# Mutating a nanobody against a DinB family protein

Target, a DinB family protein from Streptomyces aurantiacus: MPTWSGHSGPGRVPDAARHGRVHPLIAHPRSIRGGRNARSTLALKCAGLDDTQARRTAVVPSSMTMIGLGQHLAEIERNWFSRVFAGEDVALLFGDHGGFGFTLDPDRTLQEALATWQTEVERSRELIADAPLDAPGRLSQENATVLGKDSEFLRWILLHMIEEYARHNGHADLIREAVDGVTGA

Starting nanobody: QVQLQESGGGLVQPGGSLRLSCAASGRTFRFFRMGWFRQAPGKGREFVASISWSGGNTDYTDSVKGRFTISRDNAKNTMYLQMNNLKPEDTATYYCARIKPYKRDLTEESVDHWGQGTQVTVSS

The site combines target helix residues (F85, A86, E122, R123, E126, L127) with loops around E88 and A131–R138. Numbering is sequential along each chain, without an antibody scheme.

All structures and outcomes here are computed predictions, not measurements. Each variant is compared with the parent sequence, the best design up to that point. Mutations are always in the binder.

## Variant 1

Problem: R27 in CDR1 forms a salt bridge with target E122; S52 in CDR2 grazes target E88. Is R27L + S52D predicted to outperform the parent sequence?

Solution: No; performance is on par, and the parent stays. Neither new residue makes steady contact. Binder W53 loses its hydrogen bond to target E88, while binder T28 gains one to target E126. The salt bridge seems dispensable.

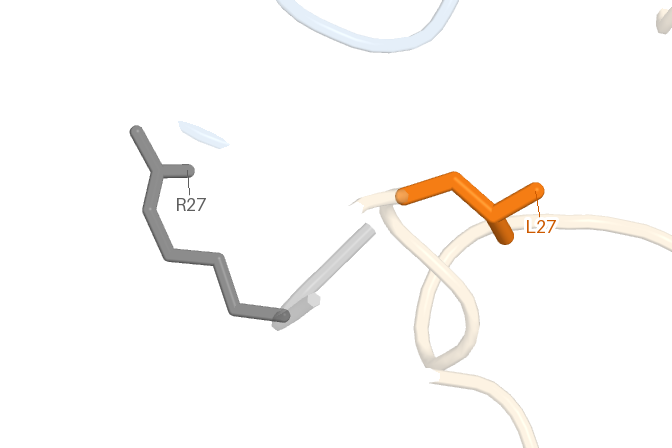
R27L, with the old binder overlaid on the new pose: old side chains are gray, new ones orange, and target residues (none close enough here) blue. These views use one predicted model apiece and draw its polar contacts as dashes; only those that persist from model to model count as bonds in the text.

## Variant 2

Problem: W53 in CDR2 packs against target E88, V90 and R123 and makes a backbone hydrogen bond to E88. Is W53G a weaker or stronger predicted partner?

Solution: Stronger, it appears, and it becomes the parent. Glycine keeps the hydrogen bond. The pose shifts, trading contacts with target F85 for a backbone hydrogen bond between binder K103 and target R138. The bulky indole may have prevented a better fit.

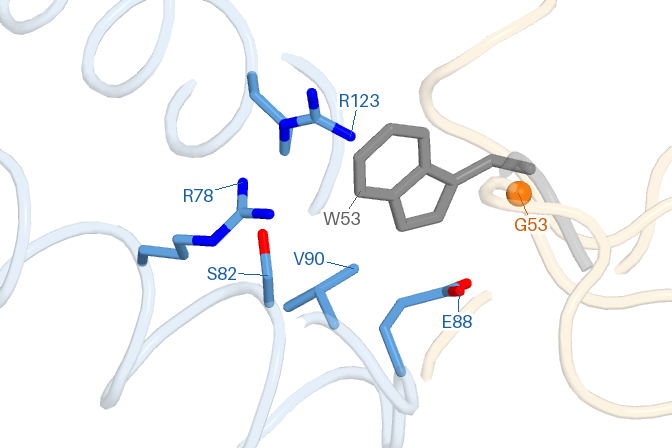
W53G near target E88, V90 and R123.

## Variant 3

Problem: F31 packs against target E122, R123 and E126; G53 bonds to target E88; Y102 in CDR3 lies against target F85, A131, P132 and A135. Evaluate the effect of F31R + G53Y + Y102F on predicted affinity.

Solution: It falls sharply, so the parent stays. No reliable pose emerges. Renewed bulk at 53 could contribute, but the three effects cannot be separated.

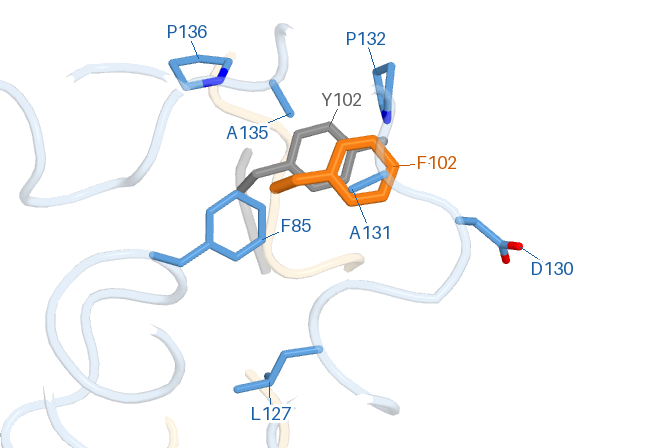
Y102F near target F85, A131, P132 and A135.

## Variant 4

Problem: In CDR2, G56 has no steady contact and N57 brushes target D89; P101 in CDR3 rests on target A86 and L127. Is G56K + N57H + P101E predicted to beat the parent?

Solution: No; it underperforms badly and is dropped. Its placement is uncertain. A carboxylate at 101 plausibly suits this nonpolar patch poorly.

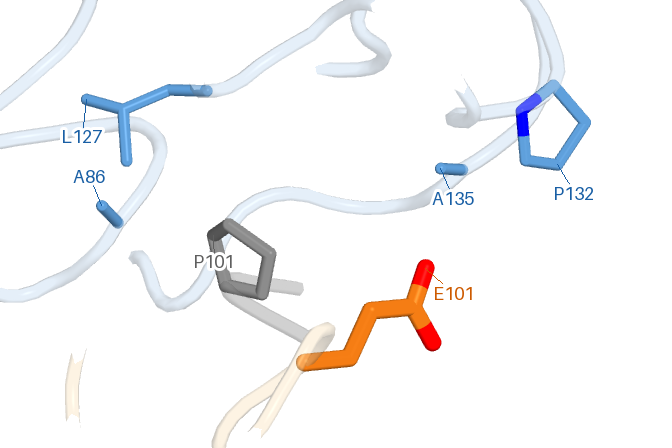
P101E overlaid on the parent's pose, near target A86 and L127.

## Variant 5

Problem: F32 in CDR1 packs against target E126 and L127; S54 in CDR2 skims target E88, D89 and V90. Does F32Y + S54W make a weaker or stronger predicted partner?

Solution: Much weaker, so it is discarded. Y32 hydrogen-bonds to target E126 but leaves L127, and W54 packs on target V90. The pose shifts and binder K103 loses its bond to target R138. The added bulk may displace the binder.

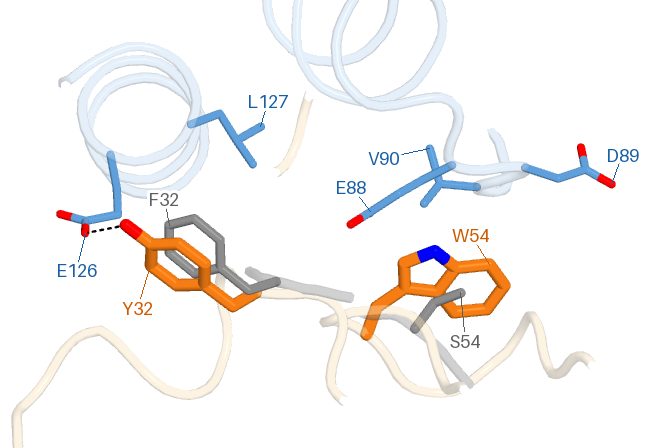
S54W and F32Y near target E88, V90, E126 and L127.

## Variant 6

Problem: F31 contacts target E122, R123 and E126, while G56 has no steady partner. How does F31I + G56P affect predicted affinity?

Solution: Not discernibly; the parent stays. I31 packs against target R123, E126 and L127, and P56 remains free. Binder gains at target E88 and F85 may offset the lost bond to R138. Position 31 apparently need not be aromatic.

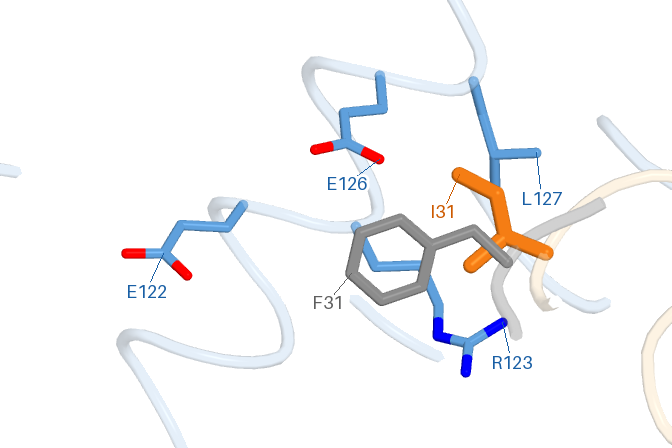
F31I near target E122, R123, E126 and L127.

## Variant 7

Problem: T28 in CDR1 rests on target E126, and R104 in CDR3 on target R138. Is T28P + R104I predicted to outperform the parent?

Solution: Yes, and both mutations carry forward. P28 still touches target E126, while I104 packs against target R138 and Q141. In a shifted pose, binder R27 and R98 form salt bridges with target E126 and D130, respectively. Separating two positive charges may help, though neither mutation is tested alone.

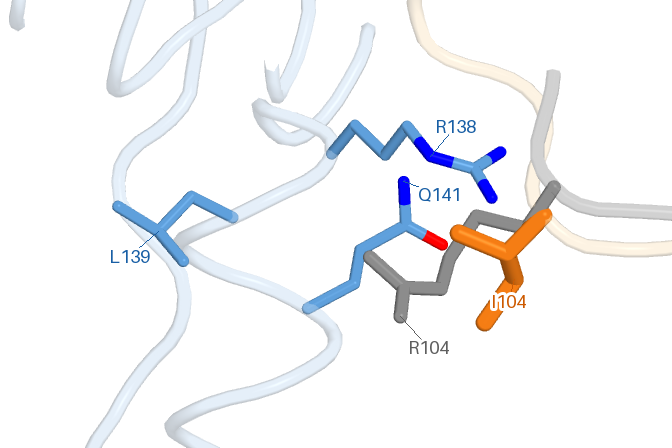
R104I near target R138, L139 and Q141.

## Variant 8

Problem: R27 pairs with target E126 and D130, S52 grazes target E88, and Y102 covers the target's F85 patch, with a backbone hydrogen bond to Q141. Is R27T + S52K + Y102H a weaker or stronger predicted partner?

Solution: Far weaker, it appears; the parent stays. No dependable pose forms. Lost salt bridges and a smaller, more polar ring at 102 are both possible causes.

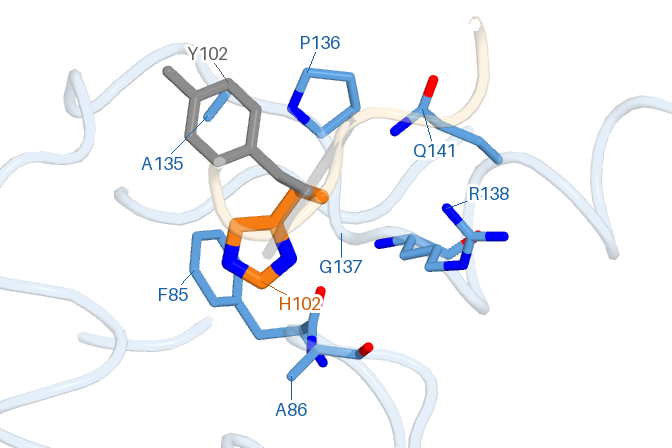
Y102H overlaid on the parent's pose, near target F85, A135 and Q141.

## Variant 9

Problem: R27 bridges target E126 and D130; N57 has no steady contact. Evaluate the effect of R27Y + N57S on predicted affinity.

Solution: It decreases steeply, and the variant is dropped. The pose is unresolved. Tyrosine cannot form salt bridges, which may matter more in this parent than in variant 1.

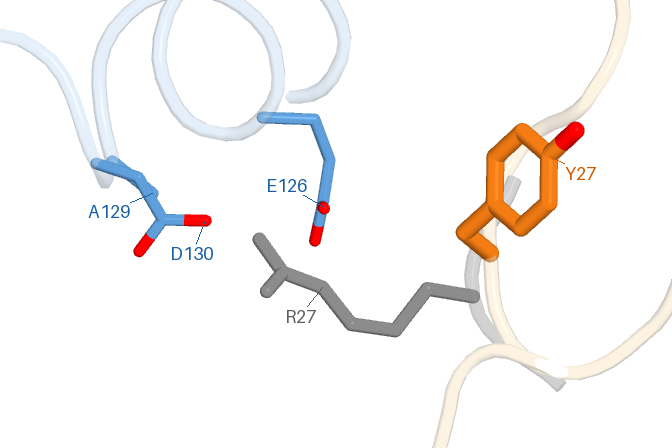
R27Y overlaid on the parent's pose, near target E126, A129 and D130.

## Variant 10

Problem: S54 hydrogen-bonds to target E88 through backbone and side chain; I104 packs against target R138 and Q141. Is S54Y + I104W predicted to beat the parent?

Solution: No; it underperforms, and the parent stays. Y54 hydrogen-bonds to target R78, S82 and R123 instead, and W104 packs on target A86, G87 and R138. Binder Y102 and K103 lose backbone bonds to target Q141 and R138. The new contacts apparently fail to compensate.

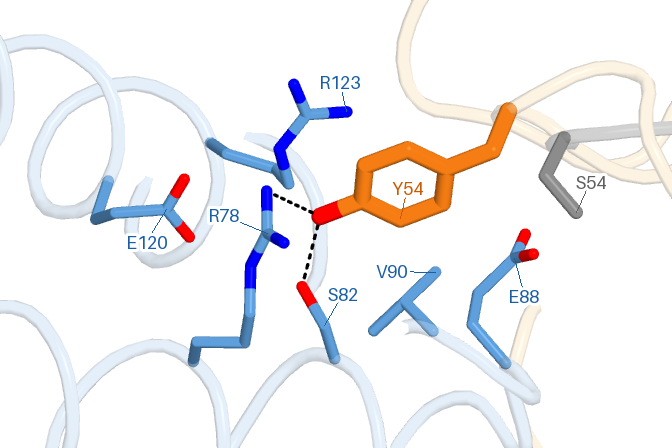
S54Y near target R78, S82, E88 and R123.

## Variant 11

Problem: P28 touches target E126, F31 packs against target R123, E126 and L127, and S110 in CDR3 has no steady contact. Is P28T + F31Y + S110A a weaker or stronger predicted partner?

Solution: Stronger, it appears, and it becomes the parent. T28 touches target E126, Y31 packs on target R123 and E126, and A110 stays free. Binder K100 and P101 gain backbone hydrogen bonds to target R138, perhaps outweighing the lost R27–E126 and R98–D130 salt bridges. No single mutation can be credited.

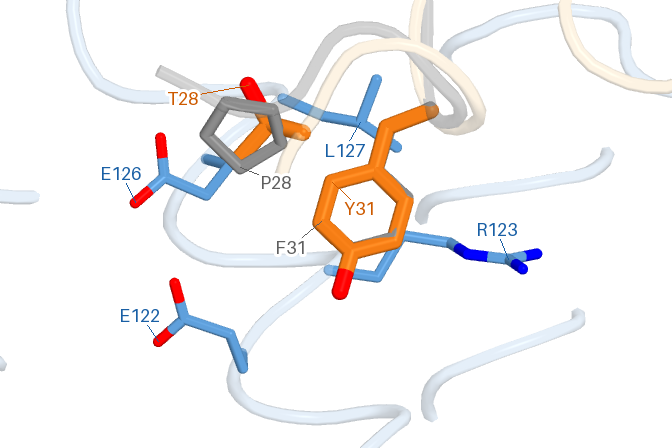
F31Y and P28T near target R123, E126 and L127.

## Variant 12

Problem: Y31 lies against target R123 and E126, S54 bonds to target E88, and Y102 covers the target's F85 patch, its backbone bonding to R138. How does Y31S + S54D + Y102F affect predicted affinity?

Solution: It drops sharply, so the parent stays. No credible pose appears. Serine offers little packing surface, and aspartate may repel target E88.

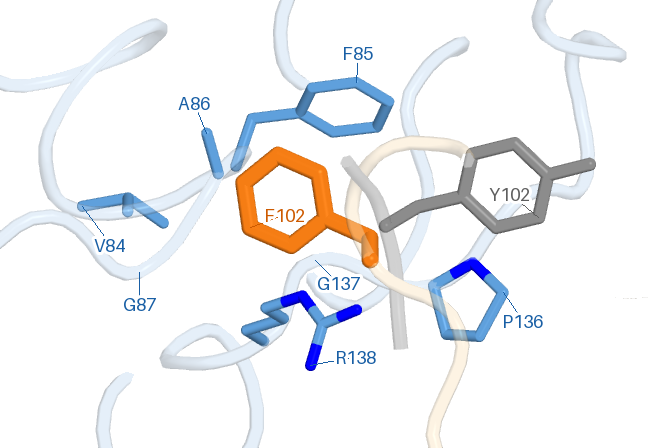
Y102F overlaid on the parent's pose, near target F85, P136 and R138.

## Variant 13

Problem: P101 packs against target F85, A86 and L127, with a backbone hydrogen bond to R138. Is P101H predicted to outperform the parent?

Solution: No; it does far worse and is discarded. The binder adopts a different pose, with H101 on target F153. Proline's compact, rigid ring probably both fits the original patch and shapes CDR3.

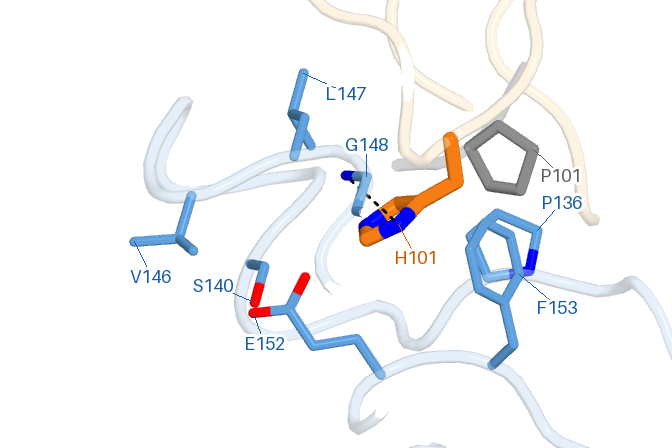
P101H, with the old binder overlaid on the new pose, near target E152 and F153.

## Variant 14

Problem: T28 touches target E126, Y31 packs on target R123 and E126, and S52 grazes target E88. Is T28A + Y31M + S52D a weaker or stronger predicted partner?

Solution: Much weaker, so the parent stays. A28 hardly reaches target E126, M31 keeps tyrosine's partners, and D52 skims target G87–D89. Binder S54 loses a hydrogen bond to target E88. These modest changes do not fully explain the drop.

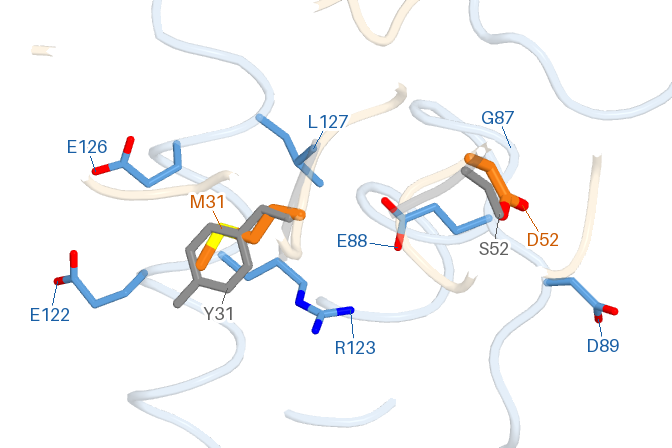
Y31M and S52D near target E88, D89, R123 and E126.

## Variant 15

Problem: K103 in CDR3 packs against target P136 and R138 and shares a backbone-to-backbone hydrogen bond with P136. Evaluate the effect of K103F on predicted affinity.

Solution: It decreases greatly, and the variant is dropped. No reliable pose remains. A rigid ring may fit along this target loop less well than flexible lysine.

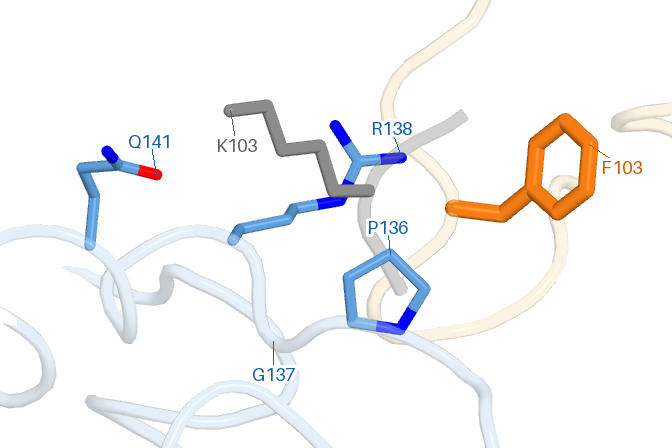
K103F overlaid on the parent's pose, near target P136, G137 and R138.

## Variant 16

Problem: G53 makes a backbone hydrogen bond to target E88. Is G53E predicted to beat the parent?

Solution: No; it underperforms, and the parent stays. E53 keeps that bond and gains a salt bridge with target R123, but puts negative charge beside E88. Binder S54 loses both its bonds to E88. Repulsion and crowding probably outweigh the bridge.

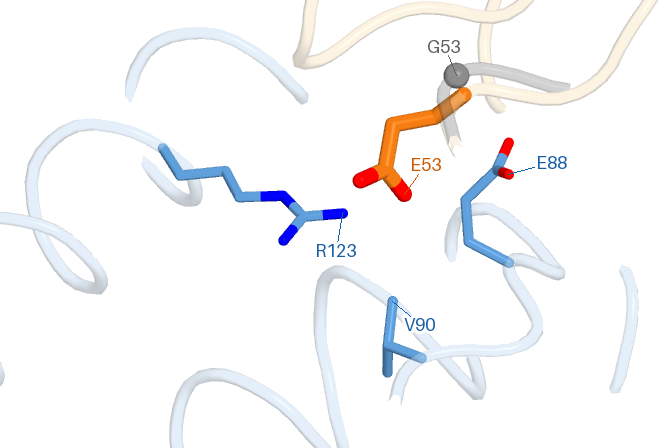
G53E near target E88, V90 and R123.

## Variant 17

Problem: N57 brushes target G87 and D89, P101 rests on target F85, A86 and L127, and K103 on target P136 and R138. Is N57S + P101A + K103N a weaker or stronger predicted partner?

Solution: Far weaker, it appears; the parent stays. The model cannot place it confidently. Smaller side chains at 101 and 103 plausibly sacrifice packing.

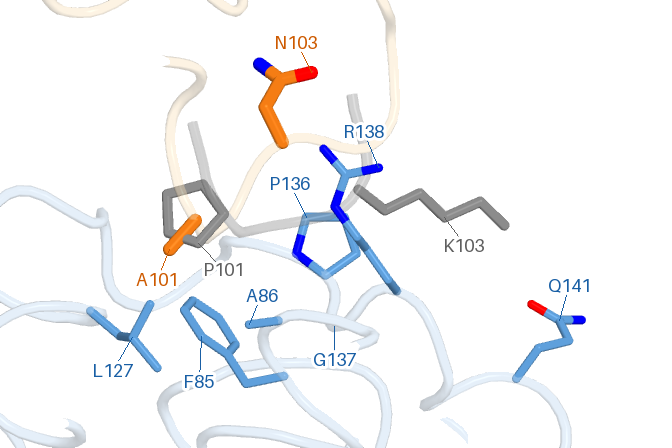
P101A and K103N overlaid on the parent's pose, near target F85, L127, P136 and R138.

## Variant 18

Problem: K100 in CDR3 makes a backbone hydrogen bond to target R138. How does K100Y affect predicted affinity?

Solution: It falls steeply, and the parent stays. No dependable pose emerges. A backbone contact alone does not explain this; lysine's charge or flexibility may support the loop.

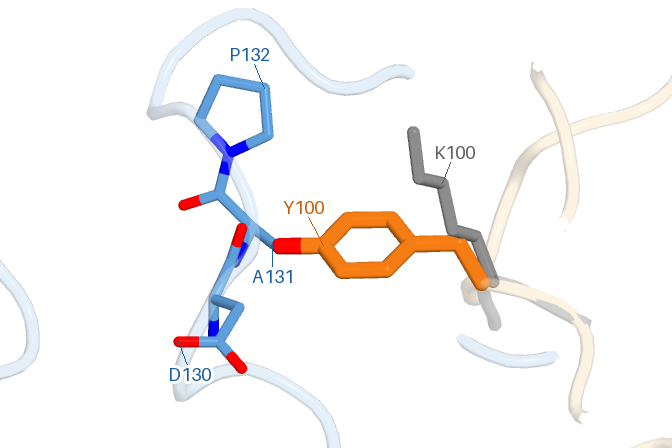
K100Y overlaid on the parent's pose, near target D130, A131 and P132.

## What this target wants from a binder

The best design is variant 11: QVQLQESGGGLVQPGGSLRLSCAASGRTFRYFRMGWFRQAPGKGREFVASISGSGGNTDYTDSVKGRFTISRDNAKNTMYLQMNNLKPEDTATYYCARIKPYKIDLTEEAVDHWGQGTQVTVSS

It differs from the start by F31Y + W53G + R104I + S110A and is predicted to bind far better, with a confidently modelled interface.

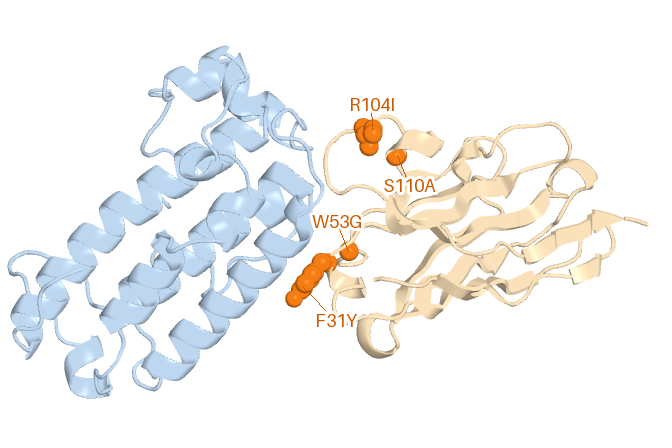
The final complex, target pale blue and binder pale orange, with side chains that differ from the start as orange spheres.

The predictions favor an intact K100–P101–Y102–K103 stretch in CDR3. Its backbone hydrogen-bonds to target P136 and R138, while the proline and tyrosine cover the nonpolar patch around target F85. Single replacements at 100, 101 and 103 are each very costly. At 104, isoleucine appears preferable to arginine, although it is never tested alone.

In CDR2, the predictions favor glycine at 53 and serine at 54, which hydrogen-bond to target E88. In CDR1, they favor substantial packing side chains, here Y31 and F32, across target R123, E126 and L127.

They disfavor bulky or acidic residues at 53 and 54, though the evidence at 54 comes only from combined mutations, and new contacts gained at the expense of the hydrogen bonds to target E88 and R138.